The target is an MGMT family protein from Pseudomonas sp.

Target sequence: MTEHPTACDDPPHPSPAEIRRTALYLTLHQVPQGKVVSYGELAAMAGLGRAARWVGRLLSQLPHDTTLPWHRVLGAGGRISLPAGTASGDEQRARLRAEGVTVSNNRVDIRRHGWRPIEHSG

Starting antibody Fv, numbered sequentially along each chain: VH: QVQLVQSGAEVVKPGASVKVSCKASGYNDDHASFHWVRQAPGQGLEWIGSIDYEEGETNYAQKFQGRATLTVDTSISTAYMELSRLRSDDTAVYYCTRLLYGPFIMDEVWGKGTTVTVSS VL: DIVMTQTPLSLSVTPGQPASISCKSSQSLLDEDGITYLSWYLQKPGQSPQSLIYKVSNRSSGVPDRFSGSGSGTDFTLKISRVEAEDVGVYYCGQLNLNPGTFGSGTKVEIK

In silico complex, binder last:
């Protein structure tokens, strides 16, 4: 029993949803300062079976005091989904600008600021 | 901020098809989903189906399997619901609604509805 | 299909008085992600439905704080602490997360 637990003796294993949430949060943590990703890109990088909509649902579960860089996640084409004039929308824009990311017409230039991690050393 | 603009009222004959459009103005969001809901005169709300905006994954109520077709054209931010082999009891107001989850928020917006009247 | 049962089917309320609407689902609305996706809607006369509450207890943007939602599992409640004339209409509970989406039959709220 010491170091060799069975299902009856162990705490419950993480659910599939908990595994997906952990994978997403670990991936989000890796997005560098000054870089952005789309909801769909983040889903793909995290290995999620569901698409961008799933990422949105997981990000909606973040505590307000989170240290994860949720502000670096944008809609397709670099669009900022959170409205200006809302607390979260203003915070997202402020954080991006503090990181040297230009926000214009509710968009970020993904050619300049898009993150694409290298999968293979070359 | 997002508004859903639906196509105009339709009067159609039994056996025909109708295609209702729902255009999202202001934003194009790849993480949104669209749901279609109808309401017959004097009745409650009846779910038809859903479609993921970017991936196009669909779900349908069993009642509408084989008659309803949901599609999206992301180039014009428009969702569509087509209903075929119409009957008089398909007379209803058809609503689209868009659900969008993001950091610290869920946004749900409803269109104004499209009246479809099935009449001989 | 998840059956959503609302009670009462109608309420007649004196302005300024509280109102309470119950919604009971035929099975748990708790999703595998640990979140319960239960919404409340108001359809005012001649209008489309509008979202009031999402995820059981979160008020939608612009919804006054006199509206509150609570519950878990299969039993849910919408409360209006002080009913106003603008609150008249039909209230629906609904869930759009577990396929197929389903709605309660509605609760008509009127002013006495």
């Amino acid at each position: 029993m010491t170091e060799h637990p069975t299902a009856c003796d162990d705490p419950p294993h993480p659910s599939p949803a908990e595994i997906r949430r952990t994978a997403l949060y670990l991936t989000l943590h890796q997005v560098p300062q000054g870089k952005v990703v789309s909801y769909g890109e983040l889903a793909a990088m995290a290995g999620l079976g569901r698409a961008a909509r799933w990422v949105g649902r997981l990000l909606s579960q973040l505590p307000h005091d989170t240290t994860l860089p949720w502000h670096r996640v944008l809609g397709a084409g670099g669009r900022i989904s959170l409205p200006a004039g809302t607390a979260s929308g203003d915070e997202q824009r402020a954080r991006l600008r503090a990181e040297g990311v230009t926000v214009s017409n509710n968009r970020v230039d993904i050619r300049r600021h898009g993150w694409r991690p290298i999968e293979h050393s070359g | 901020q997002v508004q859903l603009v639906q196509s105009g009222a339709e009067v159609v004959k039994p056996g025909a098809s109708v295609k209702v459009s729902c255009k999202a103005s202001g934003y194009n969001d790849d993480h949104a989903s669209f749901h279609w809901v109808r309401q017959a005169p004097g009745q409650g709300l009846e779910w038809i189906g859903s479609i993921d905006y970017e991936e196009g994954e669909t779900n349908y109520a069993q009642k509408f399997q084989g008659r309803a077709t949901l599609t999206v054209d992301t180039s014009i931010s428009t969702a569509y619901m087509e209903l075929s082999r119409l009957r008089s009891d398909d007379t209803a107001v058809y609503y689209c609604t868009r659900l969008l989850y993001g950091p610290f928020i869920m946004d749900e917006v409803w269109g104004k509805g499209t009246t479809v009247t099935v009449s001989s | 299909d998840i059956v959503m049962t609302q009670t009462p089917l109608s309420l007649s309320v004196t302005p300024g008085q509280p109102a309470s609407i119950s919604c009971k689902s035929s099975q748990s609305l708790l999703d595998e992600d640990g979140i319960t996706y239960l919404s409340w809607y108001l359809q005012k006369p001649g209008q489309s439905p509008q979202s009031l509450i999402y995820k059981v207890s979160n008020r939608s943007s612009g919804v006054p704080d006199r509206f509150s939602g609570s519950g878990s599992g299969t039993d849910f409640t919408l409360k209006i602490s002080r009913v106003e004339a603008e609150d008249v209409g039909v209230y629906y509970c609904g869930q759009l997360n577990l396929n197929p989406g389903t709605f309660g039959s509605g609760t008509k709220v009127e002013i006495k």

All structures and binding effects here are computed by a model, not measured.

## Heavy D29G, light Y37R

This variant is predicted to be neutral, so the starting design remains the reference. In CDR-H1, glycine gives up the salt bridge to target Arg79 and hydrogen bond to Ser81 made by heavy Asp29. In CDR-L1, arginine replaces a tyrosine hydrogen bond to target Arg57 with a nearby like charge. The contacts do not explain why this is tolerated.

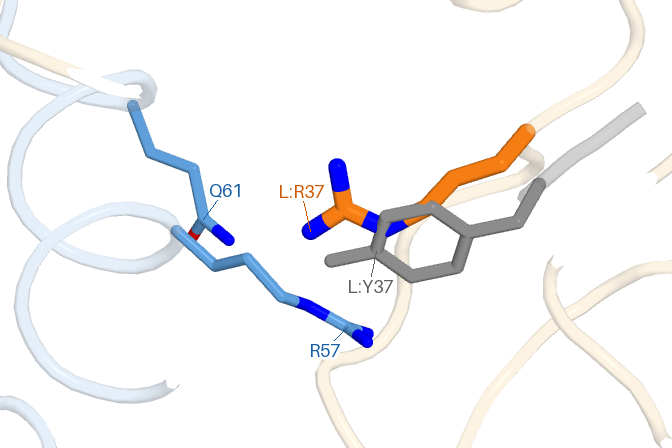
Light Y37R near target Arg57 and Gln61, with the old side chain gray, the new orange and target residues blue. In every panel, a dashed line is a polar contact in that particular model; the description keeps to bonds found in a majority of the models.

## Heavy N28R, heavy D30H

The modelled interface deteriorates, and both CDR-H1 replacements are dropped. Contacts hardly change: position 28 still grazes target Arg79, and position 30 still rests against Ala76. Adding positive charge and removing negative charge may suit this arginine-rich surface poorly.

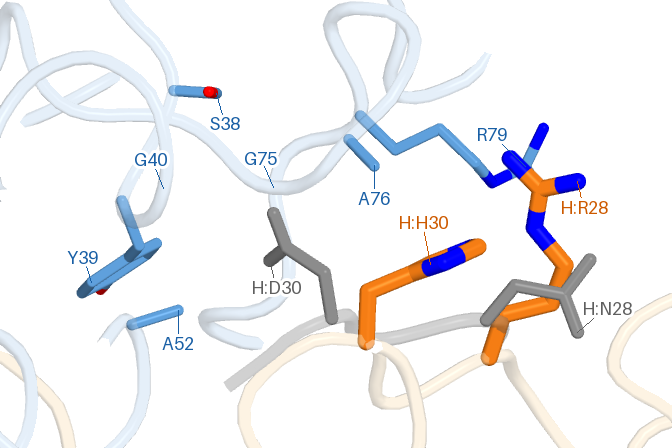
Heavy N28R and D30H with target Ala76 and Arg79.

## Heavy D29G, heavy F104R

The prediction is essentially unchanged, and the reference stays. Heavy position 29 again loses its contacts. In CDR-H3, Phe104 lies against target Leu62, His64 and Trp70. Arginine keeps the Trp70 contact, hydrogen-bonds to the His64 backbone and pairs with Glu91, perhaps making up for lost hydrophobic contact.

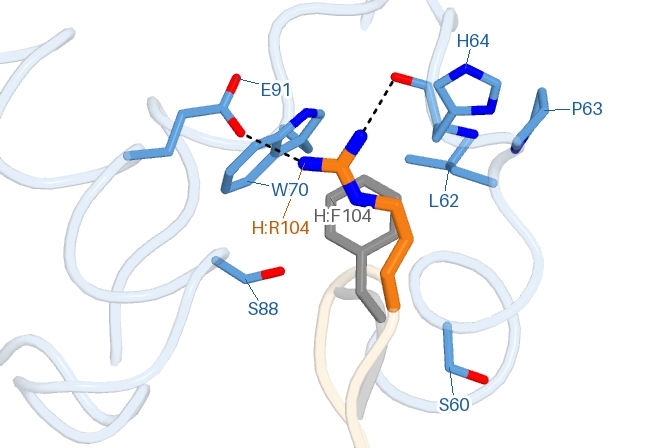
Heavy F104R among target Leu62, His64, Trp70 and Glu91.

## Heavy Y27Q, heavy D29A

These CDR-H1 replacements are computed to be neutral and are not kept. Heavy Tyr27 leans on target Arg79, whereas glutamine hydrogen-bonds to Asn106; Ala29 only brushes Ser81. Neither original contact with Arg79 appears essential.

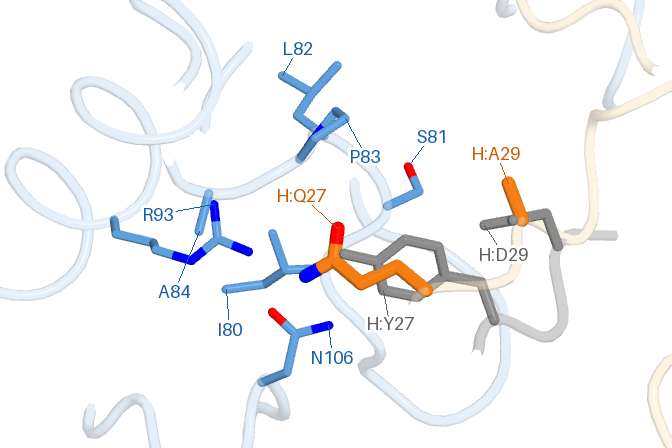
Heavy Y27Q and D29A with target Ser81 and Asn106.

## Heavy H31N, heavy E55K

This variant comes out ahead in the prediction and becomes the reference. In CDR-H1, asparagine keeps histidine's contacts with target Tyr39 and Ala52. In CDR-H2, Glu55 touches target Ala51, while lysine reaches Arg50 and hydrogen-bonds to its backbone. Neighboring heavy Glu54 gains a salt bridge to Arg50. The firmer hold there may explain the gain, though neither replacement is tested alone.

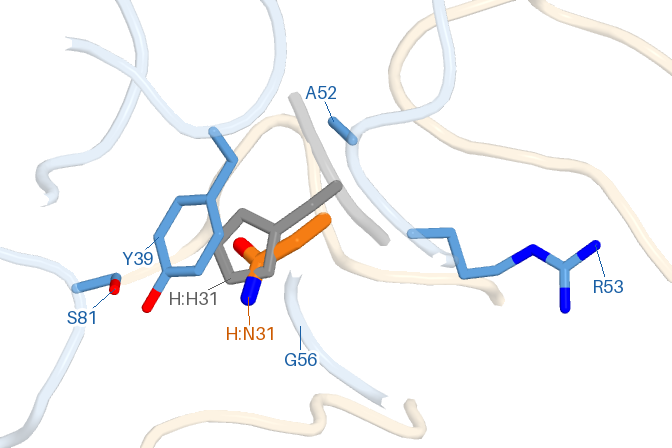
Heavy H31N beside target Tyr39 and Ala52.

## Heavy D29A

On its own, this replacement is predicted to be neutral, leaving the reference in place. Alanine loses the aspartate's contact with target Gly75 and salt bridge to Arg79, and the bridge from heavy Glu54 to target Arg50 also disappears. As in the earlier pairs, the Arg79 bridge seems to contribute little.

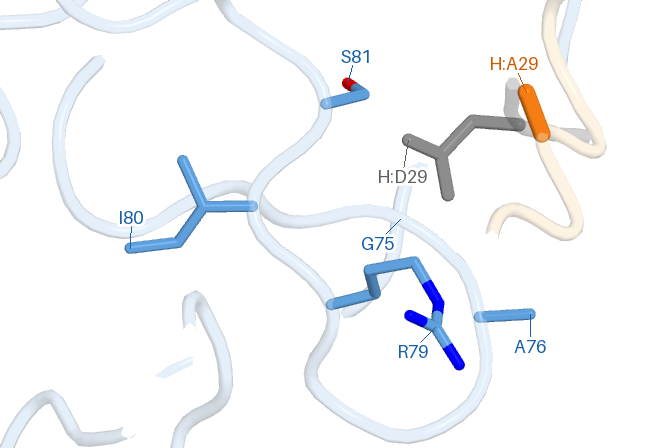
Heavy D29A near target Gly75 and Arg79.

## Heavy E54Y, heavy I105L

The variant is predicted to bind worse and is set aside. In CDR-H2, Glu54 pairs with target Arg50 and hydrogen-bonds to the Ala52 backbone. Tyrosine lies against Ala76 instead, and heavy Lys55 loses its bond to Arg50 too. In CDR-H3, leucine contacts target Leu82 more fully than isoleucine does. The dismantled polar network is the likelier cost.

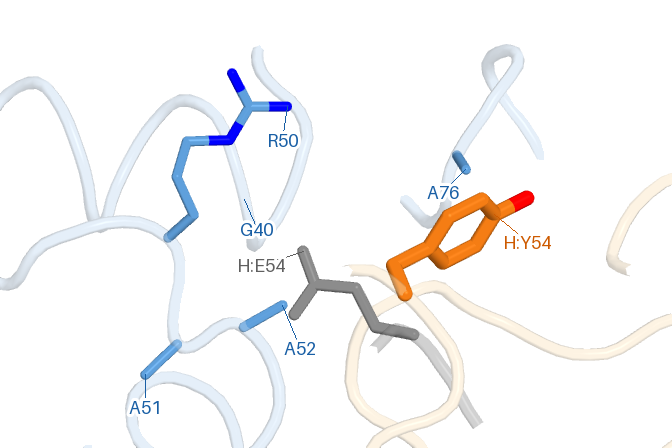
Heavy E54Y with target Arg50, Ala52 and Ala76.

## Light E32Q, light I35V

The modelled interface holds level, so neither CDR-L1 replacement is retained. Uncharged glutamine gives up the salt bridge from light Glu32 to target Arg20, while valine preserves isoleucine's contact with Gln61. This bridge also looks dispensable.

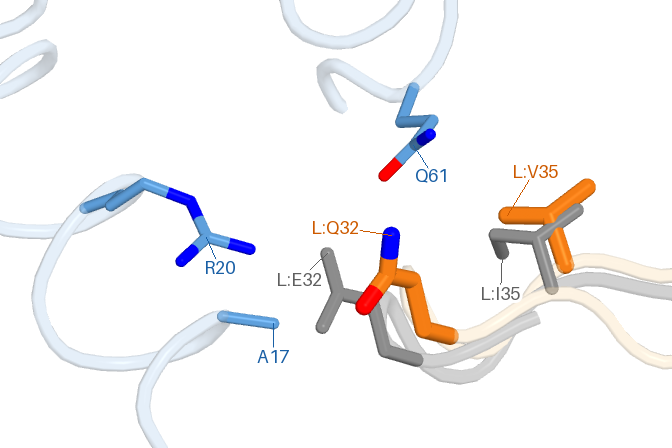
Light E32Q and I35V with target Ala17, Arg20 and Gln61.

## Light D33E, light N97D

The pair is computed to be favorable and forms the new reference. In CDR-L1, Asp33 pairs with target Arg57; the longer glutamate instead reaches Arg20 and Arg21 and hydrogen-bonds to Trp54. In CDR-L3, aspartate turns the hydrogen bond from Asn97 to Arg57 into a salt bridge. Together the acids cover more of this basic patch, a plausible source of the gain.

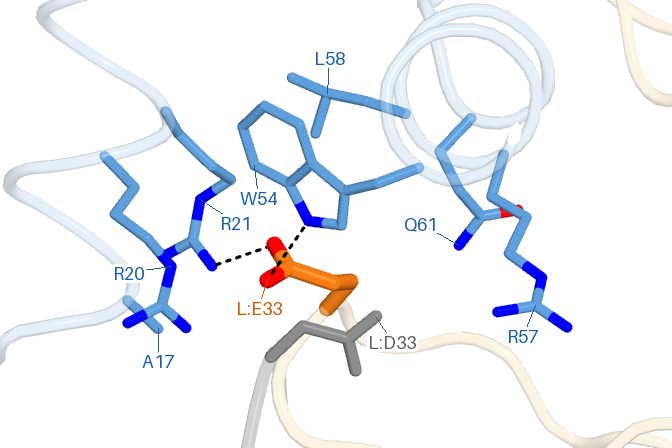
Light D33E among target Arg20, Arg21, Trp54 and Arg57.

## Heavy Y101T, heavy G102W

These CDR-H3 replacements are predicted to be strongly deleterious and are discarded. Threonine keeps tyrosine's contacts with target Gly56 and Arg57 and adds Ser60, but offers less surface. Tryptophan reaches target Ser81 and Leu82, while glycine's backbone hydrogen bond to Ser60 is lost. Heavy Tyr27 and Asp30 also lose contacts, suggesting that the bulky ring may shift the fit.

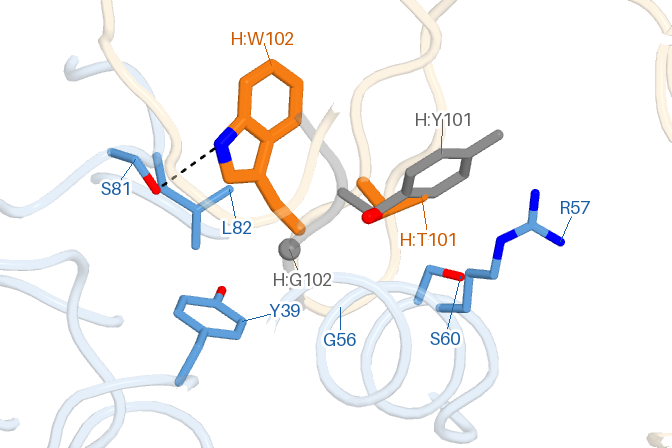
Heavy Y101T and G102W with target Arg57, Ser60, Ser81 and Leu82.

## Heavy S33W, heavy P103L

This variant falls far behind in the prediction, and the reference stands. In CDR-H1, tryptophan touches target Arg53 as serine does, but heavy Asp52 loses its salt bridge to that arginine. In CDR-H3, leucine keeps proline's contacts with target Leu59, Trp70 and Leu82 and adds Val73. Crowding at Arg53 or loss of proline's rigidity could be responsible.

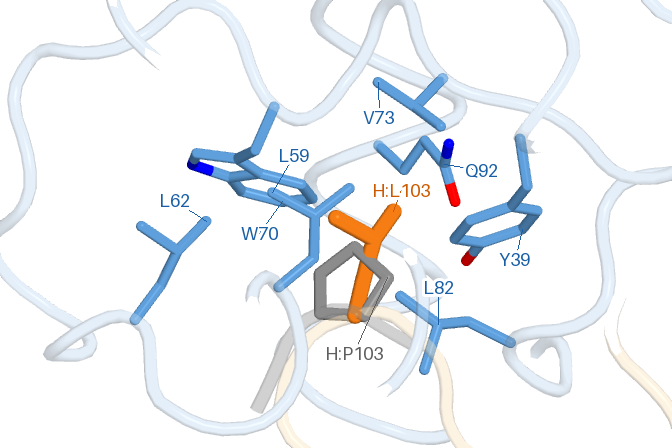
Heavy P103L among target Leu59, Trp70, Val73 and Leu82.

## Heavy L100M, heavy Y101L

The result is computed to be unfavorable, so both CDR-H3 replacements are dropped. Methionine meets target Ser81 just as leucine does. At position 101, leucine touches target Arg57 and Ser60 but loses tyrosine's contact with Gly56. The loop's backbone hydrogen bonds to target Leu59 and Ser60 disappear, hinting that the aromatic ring helps seat it.

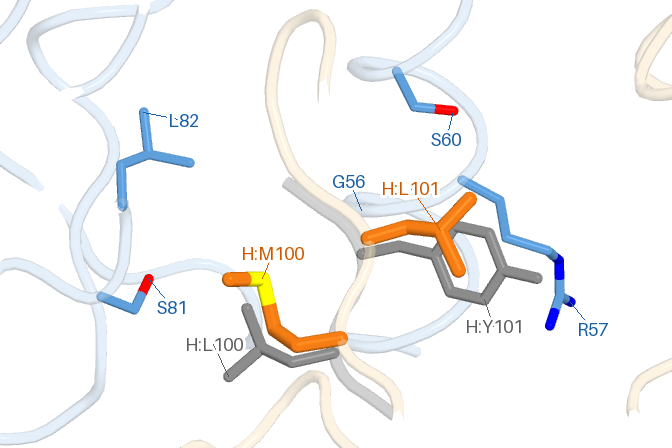
Heavy L100M and Y101L with target Gly56, Arg57, Ser60 and Ser81.

## Heavy G102L

The modelled interface improves, making this variant the reference. Glycine's backbone hydrogen bond to target Ser60 is lost, but leucine adds contact with Ser81 and Leu82, and heavy Asp30 gains a salt bridge to target Arg50. A medium hydrophobic side chain apparently fills useful space. Tryptophan reaches the same residues, so its variant's poor prediction may reflect excess bulk or the accompanying Y101T.

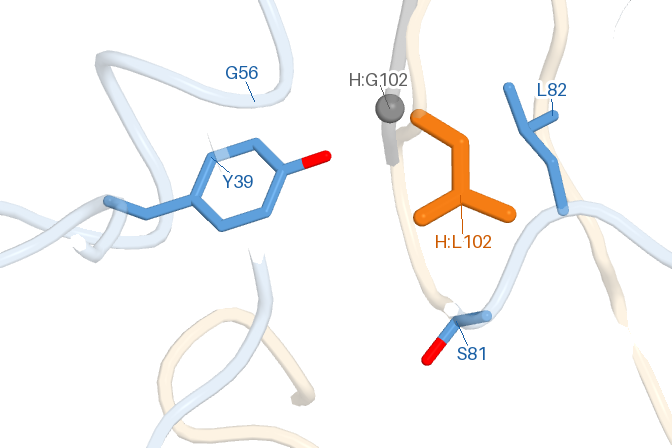
Heavy G102L beside target Ser81 and Leu82.

## Heavy Y27H, heavy F104N

This pair is predicted to bind worse and is not adopted. Histidine keeps tyrosine's contact with target Arg79. Heavy Phe104 spans target Leu62, Pro63, His64, Thr66, Trp70 and Ser88, with a backbone hydrogen bond to Leu59; asparagine offers only a hydrogen bond to Ser88. Since the longer arginine is tolerated earlier, asparagine is probably too small for this site.

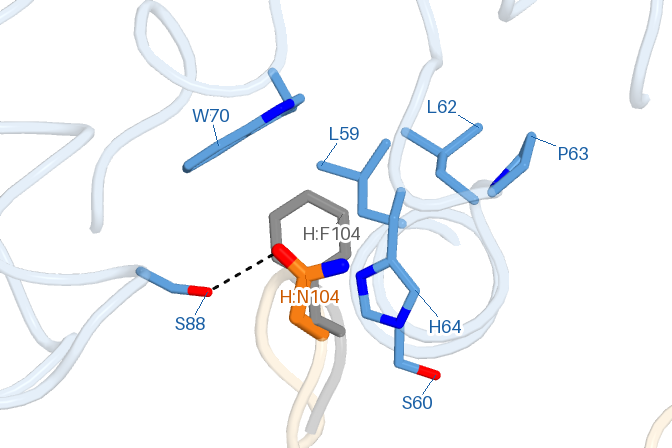
Heavy F104N with target Leu62, His64, Trp70 and Ser88.

## What the predictions favor

The best design carries heavy H31N, E55K and G102L with light D33E and N97D. It is predicted to bind far better than the start, with a confidently modelled interface.

Final sequence: VH: QVQLVQSGAEVVKPGASVKVSCKASGYNDDNASFHWVRQAPGQGLEWIGSIDYEKGETNYAQKFQGRATLTVDTSISTAYMELSRLRSDDTAVYYCTRLLYLPFIMDEVWGKGTTVTVSS VL: DIVMTQTPLSLSVTPGQPASISCKSSQSLLDEEGITYLSWYLQKPGQSPQSLIYKVSNRSSGVPDRFSGSGSGTDFTLKISRVEAEDVGVYYCGQLDLNPGTFGSGTKVEIK

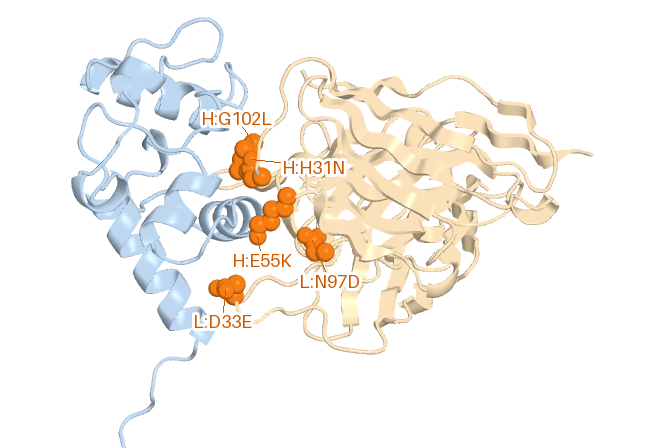
The final complex, with the target pale blue, the binder pale orange and side chains that differ from the start as orange spheres.

The predictions favor a hydrophobic CDR-H3: heavy Tyr101 against target Gly56 and Arg57, Leu102 against Leu82, Pro103 against Leu59 and Trp70, and a large side chain at 104 beside Trp70. Around it, they favor acids facing target arginines: light Glu33 at Arg20 and Arg21, light Asp97 at Arg57, heavy Asp52 at Arg53, and heavy Asp30 and Glu54 at Arg50, whose backbone also accepts a bond from heavy Lys55. The acids at heavy 29 and light 32 appear optional.

On the evidence of paired replacements, the changes to avoid in the heavy chain are tryptophan at 33 or 102, smaller side chains at 101 or 104, and replacing Pro103, Asp30 or Glu54.